# Substitutions in a minibinder against a bacterial bS18 acetyltransferase

The surface covered by the binder is a stretch of β-strands and neighbouring loops on the bacterial [ribosomal protein bS18]-alanine N-acetyltransferase, where aromatic side chains lie among charged ones. All structures and binding effects described here are model predictions, and experiments might show otherwise.

Target sequence: MISIFDITVNNFQLFQNEILYIENASFLSPWDTHSFTEEVDRPVSRLLAMKADSRLAGYLCFWIFAGEIHLMKMAVHPEMRGDGLGFFLLARMIEEGRSQRAEKVWLEVRISNNAARGLYEKAGFMEVGRRRGYYSHGKEDAIVMALNI

Starting binder, 64 residues: MKEEFLKEFEGDEEMQEVIREIFEIAEKKGLLEKAKEILSQSEGAPGTSLFLERLREKLKEAPQ

Predicted structure:
């Protein structure tokens, strides 16, 4: 059973350790508790969490403003990757964007992150640009992807 | 506010130009206070380059 719900200032404490576990297992430069706290307090920001059965399976942070969505971060629990769960998170963000009359979703992804790029392409995102040396570690380029919704 | 954003992107000429354009276009179109309000939403956030680029484009699209 998959459920997706908002993380807010009122429930963040209940999930923060599980979120931080996934974050630290997923990224070279992970967000910390302060970063997540700032996002749950930021008016344009939404933090969605996903449970599979009784376990936290992942989360997605996006900003919504001026008819656009910016996907800021997404992660799936390392033991649960490869089963399409990332697509459920993306689909929910897209649904939320449509309900709020957003017309376009934007994201940036490392050129080397083939798994994420594949997921975004499956969801209908297309490459629309590149940012040279965007990621400070290794000065890796970012691919800018967009989806009309 | 402009100077804070320029300092954040010190050494990134492309982003410094984006920032200058945001303020220039917003001032020209009488949208400076609205642009400042939107910019304040990004304070303290990492990875804001795409957000700033999209703000510039939305300002370009705005009627005068």
């Amino acid at each position: 059973m998959i459920s997706i719900f908002d993380i807010t200032v009122n429930n963040f404490q209940l999930f923060q350790n599980e979120i931080l576990y996934i974050e630290n297992a997923s990224f070279l430069s992970p967000w910390d508790t302060h970063s997540f706290t700032e996002e749950v307090d930021r008016p344009v920001s939404r933090l969605l969490a996903m449970k599979a059965d009784s376990r936290l399976a992942g989360y997605l942070c996006f900003w919504i403003f001026a008819g656009e969505i910016h996907l800021m971060k997404m992660a799936v629990h390392p033991e649960m990757r490869g089963d399409g769960l990332g697509f459920f998170l993306l689909a929910r963000m897209i649904e939320e964007g449509r309900s709020q009359r957003a017309e376009k979703v934007w994201l940036e992804v490392r050129i080397s992150n083939n798994a994420a790029r594949g997921l975004y392409e499956k969801a209908g995102f297309m490459e629309v640009g590149r940012r040279r040396g965007y990621y400070s570690h290794g000065k890796e380029d970012a691919i800018v992807m967009a989806l009309n919704i | 506010m402009k100077e804070e954003f320029l300092k954040e992107f010190e050494g990134d000429e492309e982003m410094q130009e984006v920032i200058r354009e945001i303020f220039e276009i917003a001032e020209k179109k009488g949208l400076l206070e609205k642009a400042k309000e939107i910019l304040s939403q990004s304070e303290g956030a990492p990875g804001t380059s795409l957000f700033l680029e999209r703000l510039r484009e939305k300002l370009k699209e705005a009627p005068q």

The binder met this surface through helix 3, helix 4 and the loop between them. Each trial was built on the running best and compared with it. Substituted residues always belong to the binder.

## Helix 3 and the charged face of helix 4

Trial 1 changed glutamine 41 to tryptophan. The glutamine had lain against target Val44 and formed a backbone hydrogen bond with Arg42. In the modelled complex, the substitution enhanced affinity, and it was carried forward. Trp41 kept both contacts and also reached target Pro43 and Phe65, so its broad ring probably buried more of this nonpolar patch. Elsewhere, binder Thr48 met target Trp63, binder Phe51 met target His70, and binder Lys58 gained a salt bridge to target Glu68.

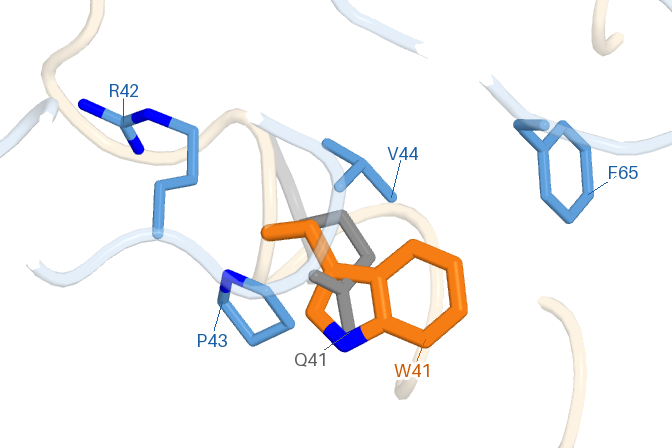
Glutamine 41 to tryptophan beside target Arg42, Pro43, Val44 and Phe65, with the old side chain gray, the new one orange and target residues blue. The close-ups each come from a single predicted structure, whose polar contacts are dashed; the text goes by what most predictions agree on, which may be fewer bonds.

Trial 2 combined glutamate 53 to arginine with arginine 54 to leucine. Glu53 had formed a salt bridge with target Arg131, while Arg54 had paired with target Glu68 and rested on His70 and Trp106. The predicted effect on binding was strongly detrimental. The variant could not be placed reliably on the target. Losing both salt bridges and setting a positive charge near Arg131 were plausible causes, but the two substitutions could not be separated.

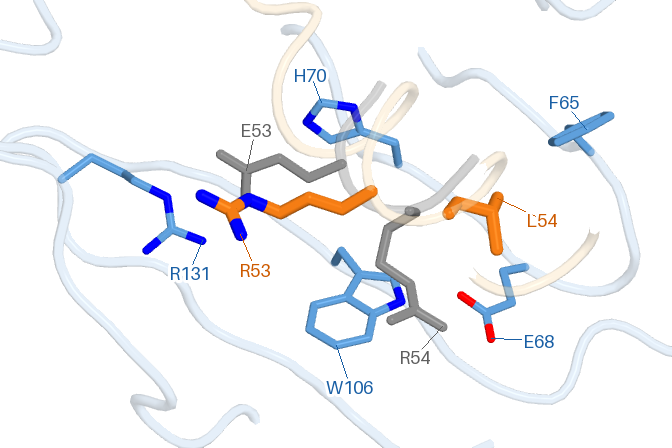
Arginine 54 to leucine and glutamate 53 to arginine, with target Glu68, His70, Trp106 and Arg131.

Trial 3 changed isoleucine 22 to phenylalanine, tryptophan 41 to lysine and glutamate 53 to tyrosine. Ile22, in helix 2, had no consistent target contact, Trp41 covered the patch around target Val44, and Glu53 paired with target Arg131. Incorporating the three was predicted to reduce affinity sharply. No dependable binding geometry emerged. Lysine probably replaced the ring poorly, especially near the positive target Arg42, although either of the other substitutions could have contributed.

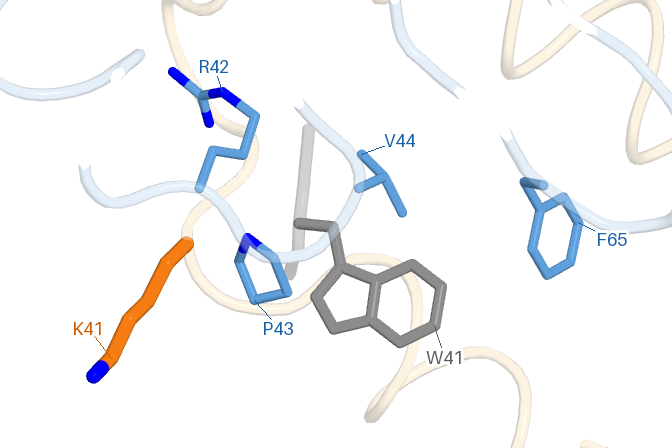
Tryptophan 41 to lysine, laid onto the earlier design's pose, with target Arg42, Pro43, Val44 and Phe65.

Trial 4 paired threonine 48 to aspartate with glutamate 53 to alanine. Thr48 had touched target Trp63, and Glu53 had bridged to target Arg131. In silico, affinity fell far below that of the running best. The binder's position became uncertain. Burying a carboxylate against an aromatic ring is generally costly, which may have compounded the loss of the salt bridge.

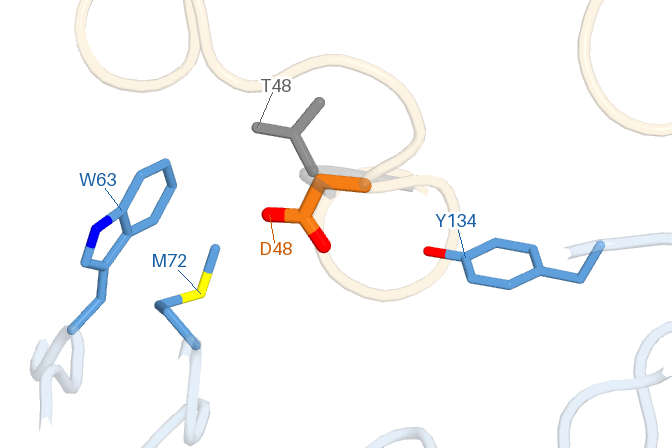
Threonine 48 to aspartate, with target Trp63, Met72 and Tyr134.

## Contacts with the target strands

Trial 5 changed serine 42 to valine and leucine 50 to valine. Ser42 had touched target Trp63, while Leu50 lay against target Trp106, Leu107, Glu108 and Val144. The variant was predicted to be a much better binder, and it became the running best. Val42 stayed on Trp63, and Val50 retained all of the leucine's partners except Leu107. Binder Glu43 lost its backbone hydrogen bond to target Arg42. A nonpolar side chain may have suited Trp63 better than a hydroxyl, but neither valine was tested alone.

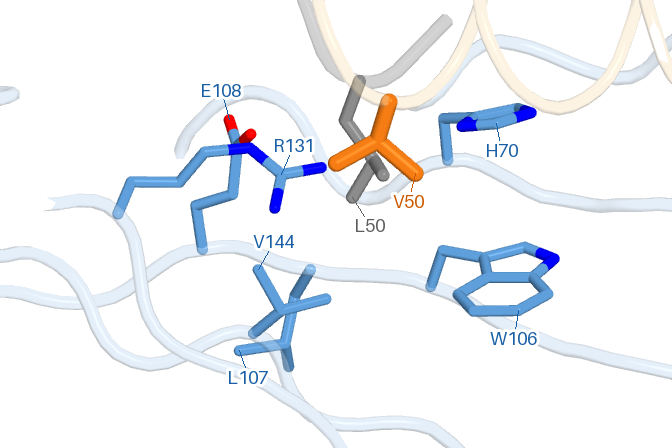
Leucine 50 to valine, with target Trp106, Leu107, Glu108 and Val144.

Trial 6 changed threonine 48, which rested on target Trp63, to isoleucine. The substitution was affinity-neutral in the modelled complex and was not kept. Ile48 touched the same ring, and binder Leu55 settled against target Phe65. Both threonine and isoleucine branch at the β-carbon and apparently filled this site comparably.

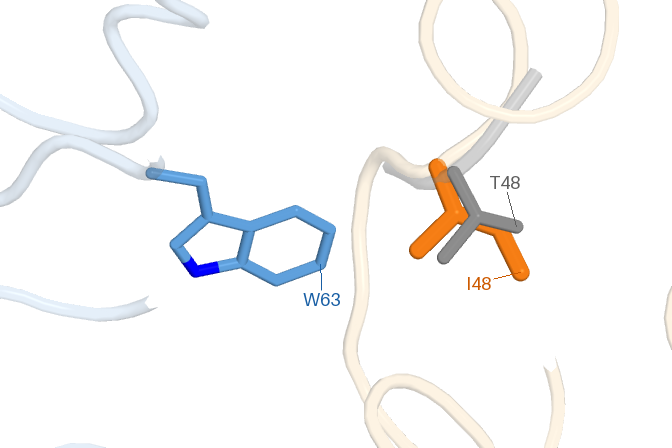
Threonine 48 to isoleucine beside target Trp63.

Trial 7 combined arginine 54 to tyrosine with lysine 58 to arginine. Both original residues had formed salt bridges with target Glu68. Arg54 also lay on target His70 and Trp106, and Lys58 donated a hydrogen bond to the backbone of target Ala66. The computed effect on binding was severely unfavorable. No convincing complex was obtained. Because position 58 kept its charge, the loss of Arg54 was the likelier cause, though this remained an inference.

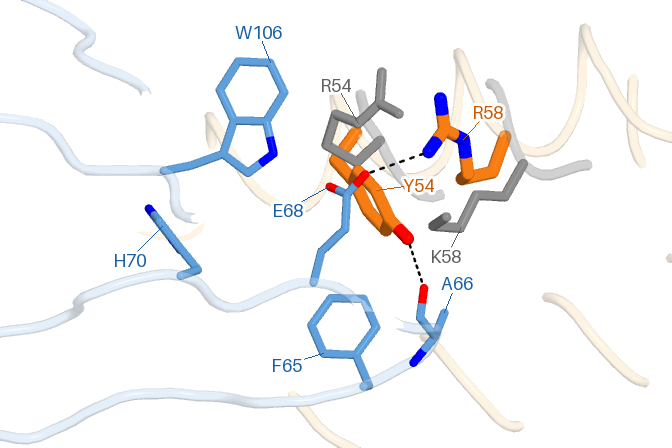
Arginine 54 to tyrosine and lysine 58 to arginine, with target Ala66, Glu68, His70 and Trp106.

Trial 8 changed phenylalanine 51 to methionine, arginine 54 to phenylalanine and leucine 55 to alanine. Phe51 had sat among target Trp63, Phe65 and His70, Arg54 spanned target Glu68, His70 and Trp106, and Leu55 only grazed target Phe65. Together, the substitutions were expected to reduce affinity greatly. The binder could not be positioned with confidence. Removing both a central ring and a salt bridge probably stripped away too much of the interface.

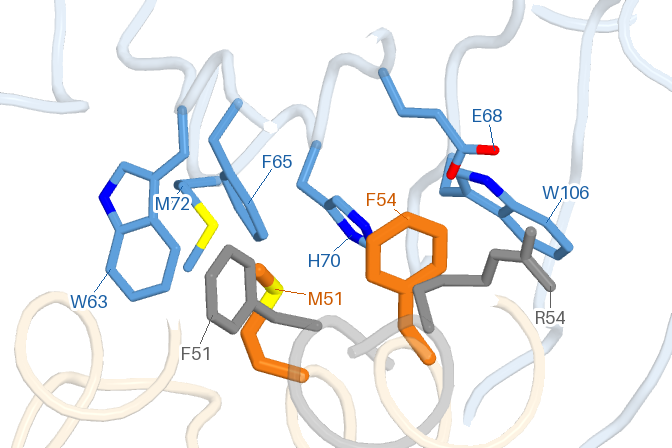
Arginine 54 to phenylalanine and phenylalanine 51 to methionine, with target Trp63, Phe65, Glu68, His70 and Trp106.

## The connecting loop and the start of helix 4

Trial 9 changed alanine 45 to asparagine, threonine 48 to isoleucine and serine 49 to alanine. Ala45 and Thr48 had contacted target Trp63, while Ser49 lay loosely near target Glu108, Arg131 and Tyr134. Computed affinity declined relative to the running best. Positions 45 and 48 stayed on Trp63, Asn45 added a hydrogen bond to target Glu39, and Ala49 lay against Arg131 and Tyr134. Binder Leu55 closed on target Phe65, but binder Pro46 left target Trp31. Since Ile48 alone had been neutral, the cost probably arose at position 45 or 49.

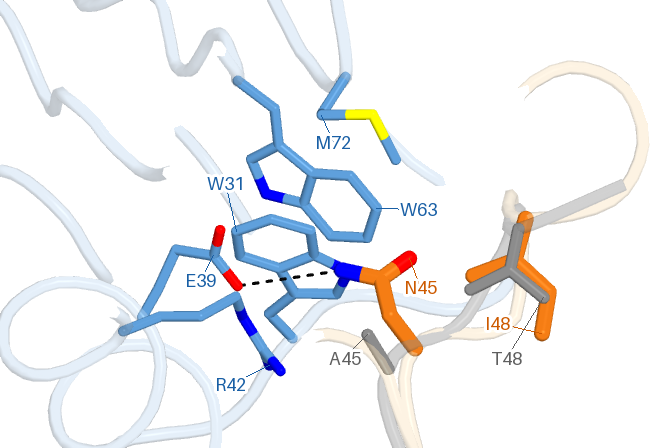
Alanine 45 to asparagine and threonine 48 to isoleucine, with target Trp31, Glu39 and Trp63.

Trial 10 changed phenylalanine 51 to leucine. The ring had contacted target Trp63, Phe65 and His70. Predictions made the variant a far poorer binder than the running best. Leu51 touched the same three residues, so the contacts alone did not explain the drop. A flat aromatic ring probably fitted this cluster more closely than a smaller, branched side chain.

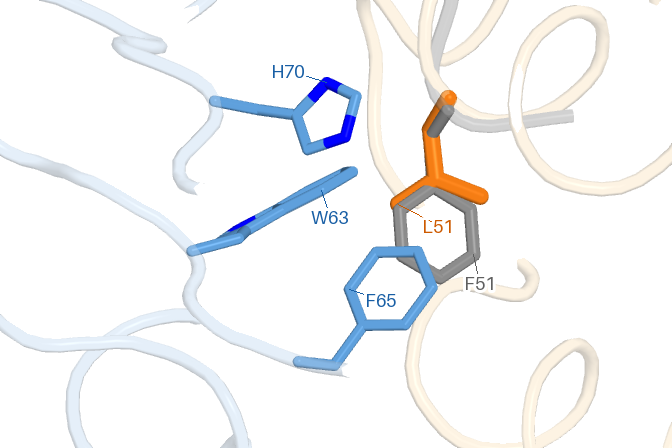
Phenylalanine 51 to leucine among target Trp63, Phe65 and His70.

Trial 11 combined alanine 45 to valine with proline 46 to arginine. These loop residues had rested on target Trp63 and Trp31, respectively. In the modelled complex the pair left affinity about unchanged, and the running best stood. Val45 remained on Trp63, Arg46 exchanged the Trp31 contact for a hydrogen bond to the backbone of target Ser29, and binder Leu55 met target Phe65. Gains and losses may have cancelled.

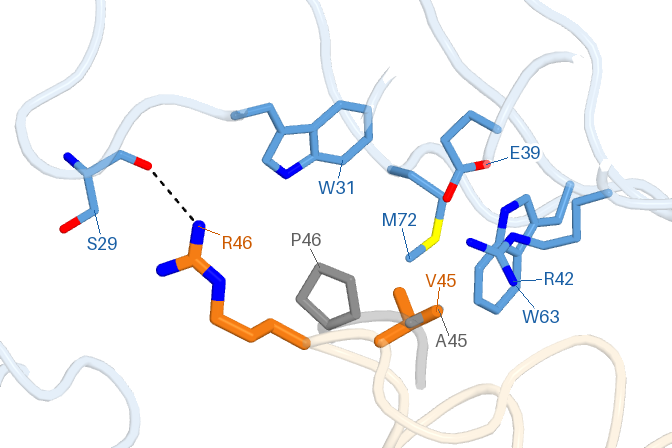
Alanine 45 to valine and proline 46 to arginine, with target Ser29, Trp31 and Trp63.

## The rim of the interface

Trial 12 changed tryptophan 41, serine 49 and glutamate 53 each to aspartate. Trp41 had covered target Pro43, Val44 and Phe65, Ser49 had made only glancing contacts, and Glu53 had paired with target Arg131. The predicted effect on binding was very detrimental. Asp41 kept the backbone bond to target Arg42 and the Pro43 contact but lost Val44 and Phe65. Asp49 lay against target Arg131 and Tyr134, while the shorter Asp53 hardly reached Arg131. Binder Leu55 gained contact with Phe65. Lost nonpolar packing probably contributed, as might the placement of Asp49 near the like-charged target Glu108.

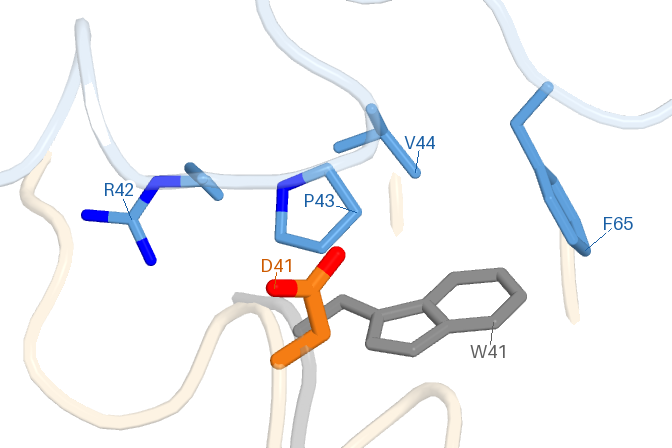
Tryptophan 41 to aspartate, with target Arg42, Pro43, Val44 and Phe65.

Trial 13 changed glutamate 43 to lysine, glutamate 53 to threonine and lysine 58 to tyrosine. Glu43 had only brushed target Arg42, Glu53 bridged to target Arg131, and Lys58 engaged target Ala66 and Glu68. Incorporating the set was predicted to boost affinity, and all three were carried forward. Lys43 remained marginal, Thr53 had no lasting contact, and Tyr58 lay on target Phe65 and Ala66. Binder Ser49 now formed a hydrogen bond with Arg131. This bond and the aromatic packing may have outweighed the two lost salt bridges. Glu53 was thus dispensable here, so its removal alone need not have explained the earlier declines.

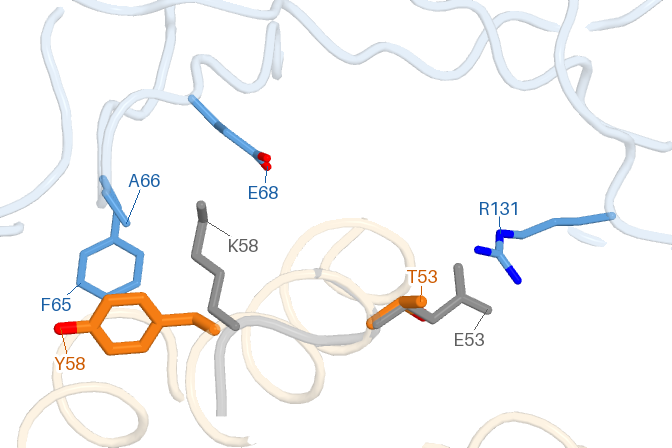
Lysine 58 to tyrosine and glutamate 53 to threonine, with target Phe65, Ala66, Glu68 and Arg131.

## The nonpolar face of helix 4

Trial 14 changed valine 50, which contacted target Trp106, Glu108 and Val144, to isoleucine. In silico, affinity was on par with the running best, and valine was retained. Ile50 additionally reached target His70 and Leu107. The site apparently had room for the extra carbon but gained little from it.

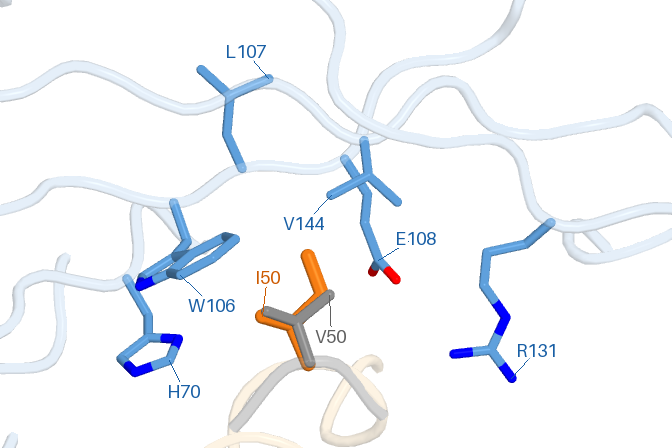
Valine 50 to isoleucine, with target His70, Trp106, Leu107, Glu108 and Val144.

Trial 15 changed alanine 45 to leucine, valine 50 to alanine and phenylalanine 51 to isoleucine. Ala45 had touched target Trp63, Val50 the site around target Trp106, and Phe51 the cluster of target Trp63, Phe65 and His70. The variant was predicted to be a much poorer binder. Its placement on the target was unresolved. Losing the Phe51 ring could have sufficed, given trial 10, although a cavity at position 50 or crowding at 45 might have added to the cost.

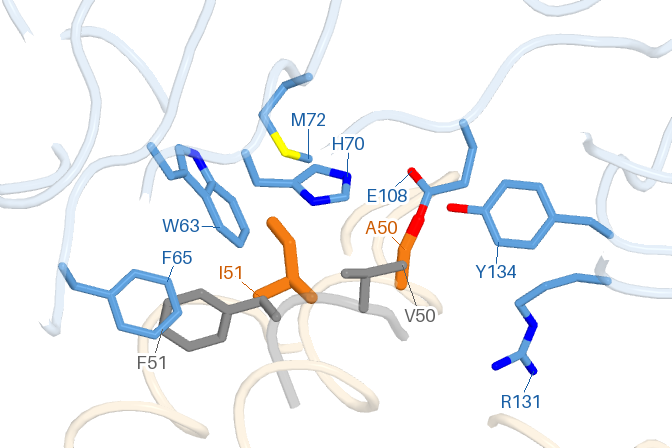
Phenylalanine 51 to isoleucine and valine 50 to alanine, with target Trp63, Phe65, His70 and Glu108.

Trial 16 changed leucine 55, which lay against target Phe65, to phenylalanine. The substitution was affinity-neutral in the modelled complex and was not adopted. Phe55 touched the same residue and found no further partner, suggesting that either nonpolar side chain served here.

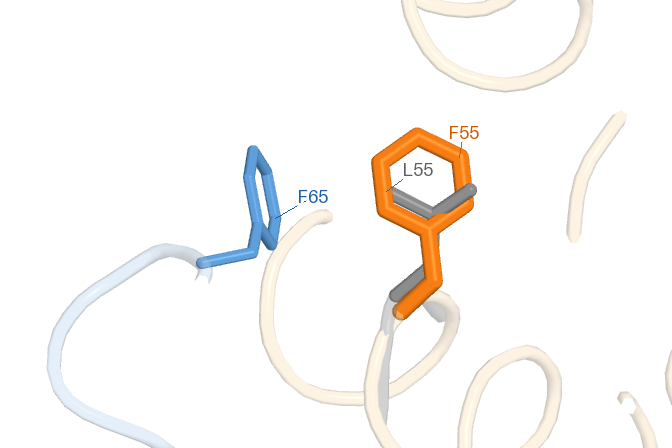
Leucine 55 to phenylalanine beside target Phe65.

## The interface as a whole

The best design overall came from trial 13 and differed from the start at Trp41, Val42, Lys43, Val50, Thr53 and Tyr58. It was predicted to bind far better than the starting design, with a confidently modelled interface.

Final binder sequence: MKEEFLKEFEGDEEMQEVIREIFEIAEKKGLLEKAKEILSWVKGAPGTSVFLTRLREYLKEAPQ

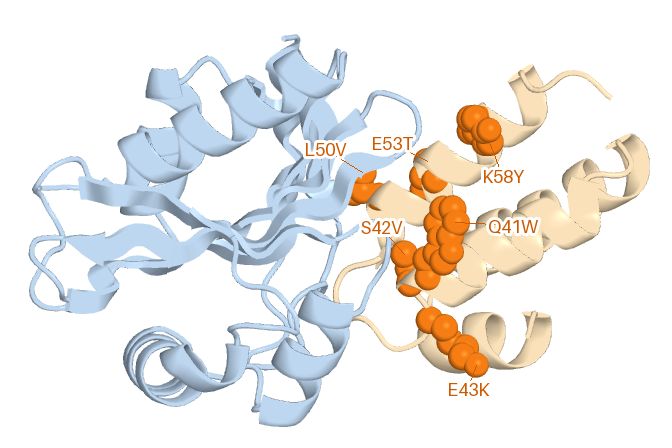
The final complex, with the target pale blue, the binder pale orange and side chains that differ from the start as orange spheres.

The predictions favored broad nonpolar coverage of the target's Trp63 and Phe65. The clearest preferences in the binder were phenylalanine at 51, between these rings and target His70, and tryptophan at 41, over target Pro43, Val44 and Phe65. The best design also placed small or β-branched side chains at 42, 45 and 48 around Trp63, with Ile38, Leu55 and Tyr58 against Phe65. Valine or isoleucine suited position 50, beside target Trp106 and Val144.

Among polar contacts, the predictions favored keeping binder Arg54 opposite target Glu68, although it was only ever replaced alongside other residues. Binder Ser49 ultimately formed hydrogen bonds with target Glu108 and Arg131, whereas the salt bridges from positions 53 and 58 could be given up. The results argued against a nonaromatic residue at 51 and, less directly, against charge at 41 or 48 and loss of the arginine at 54. Extra bulk at 48, 50 or 55 brought no predicted gain.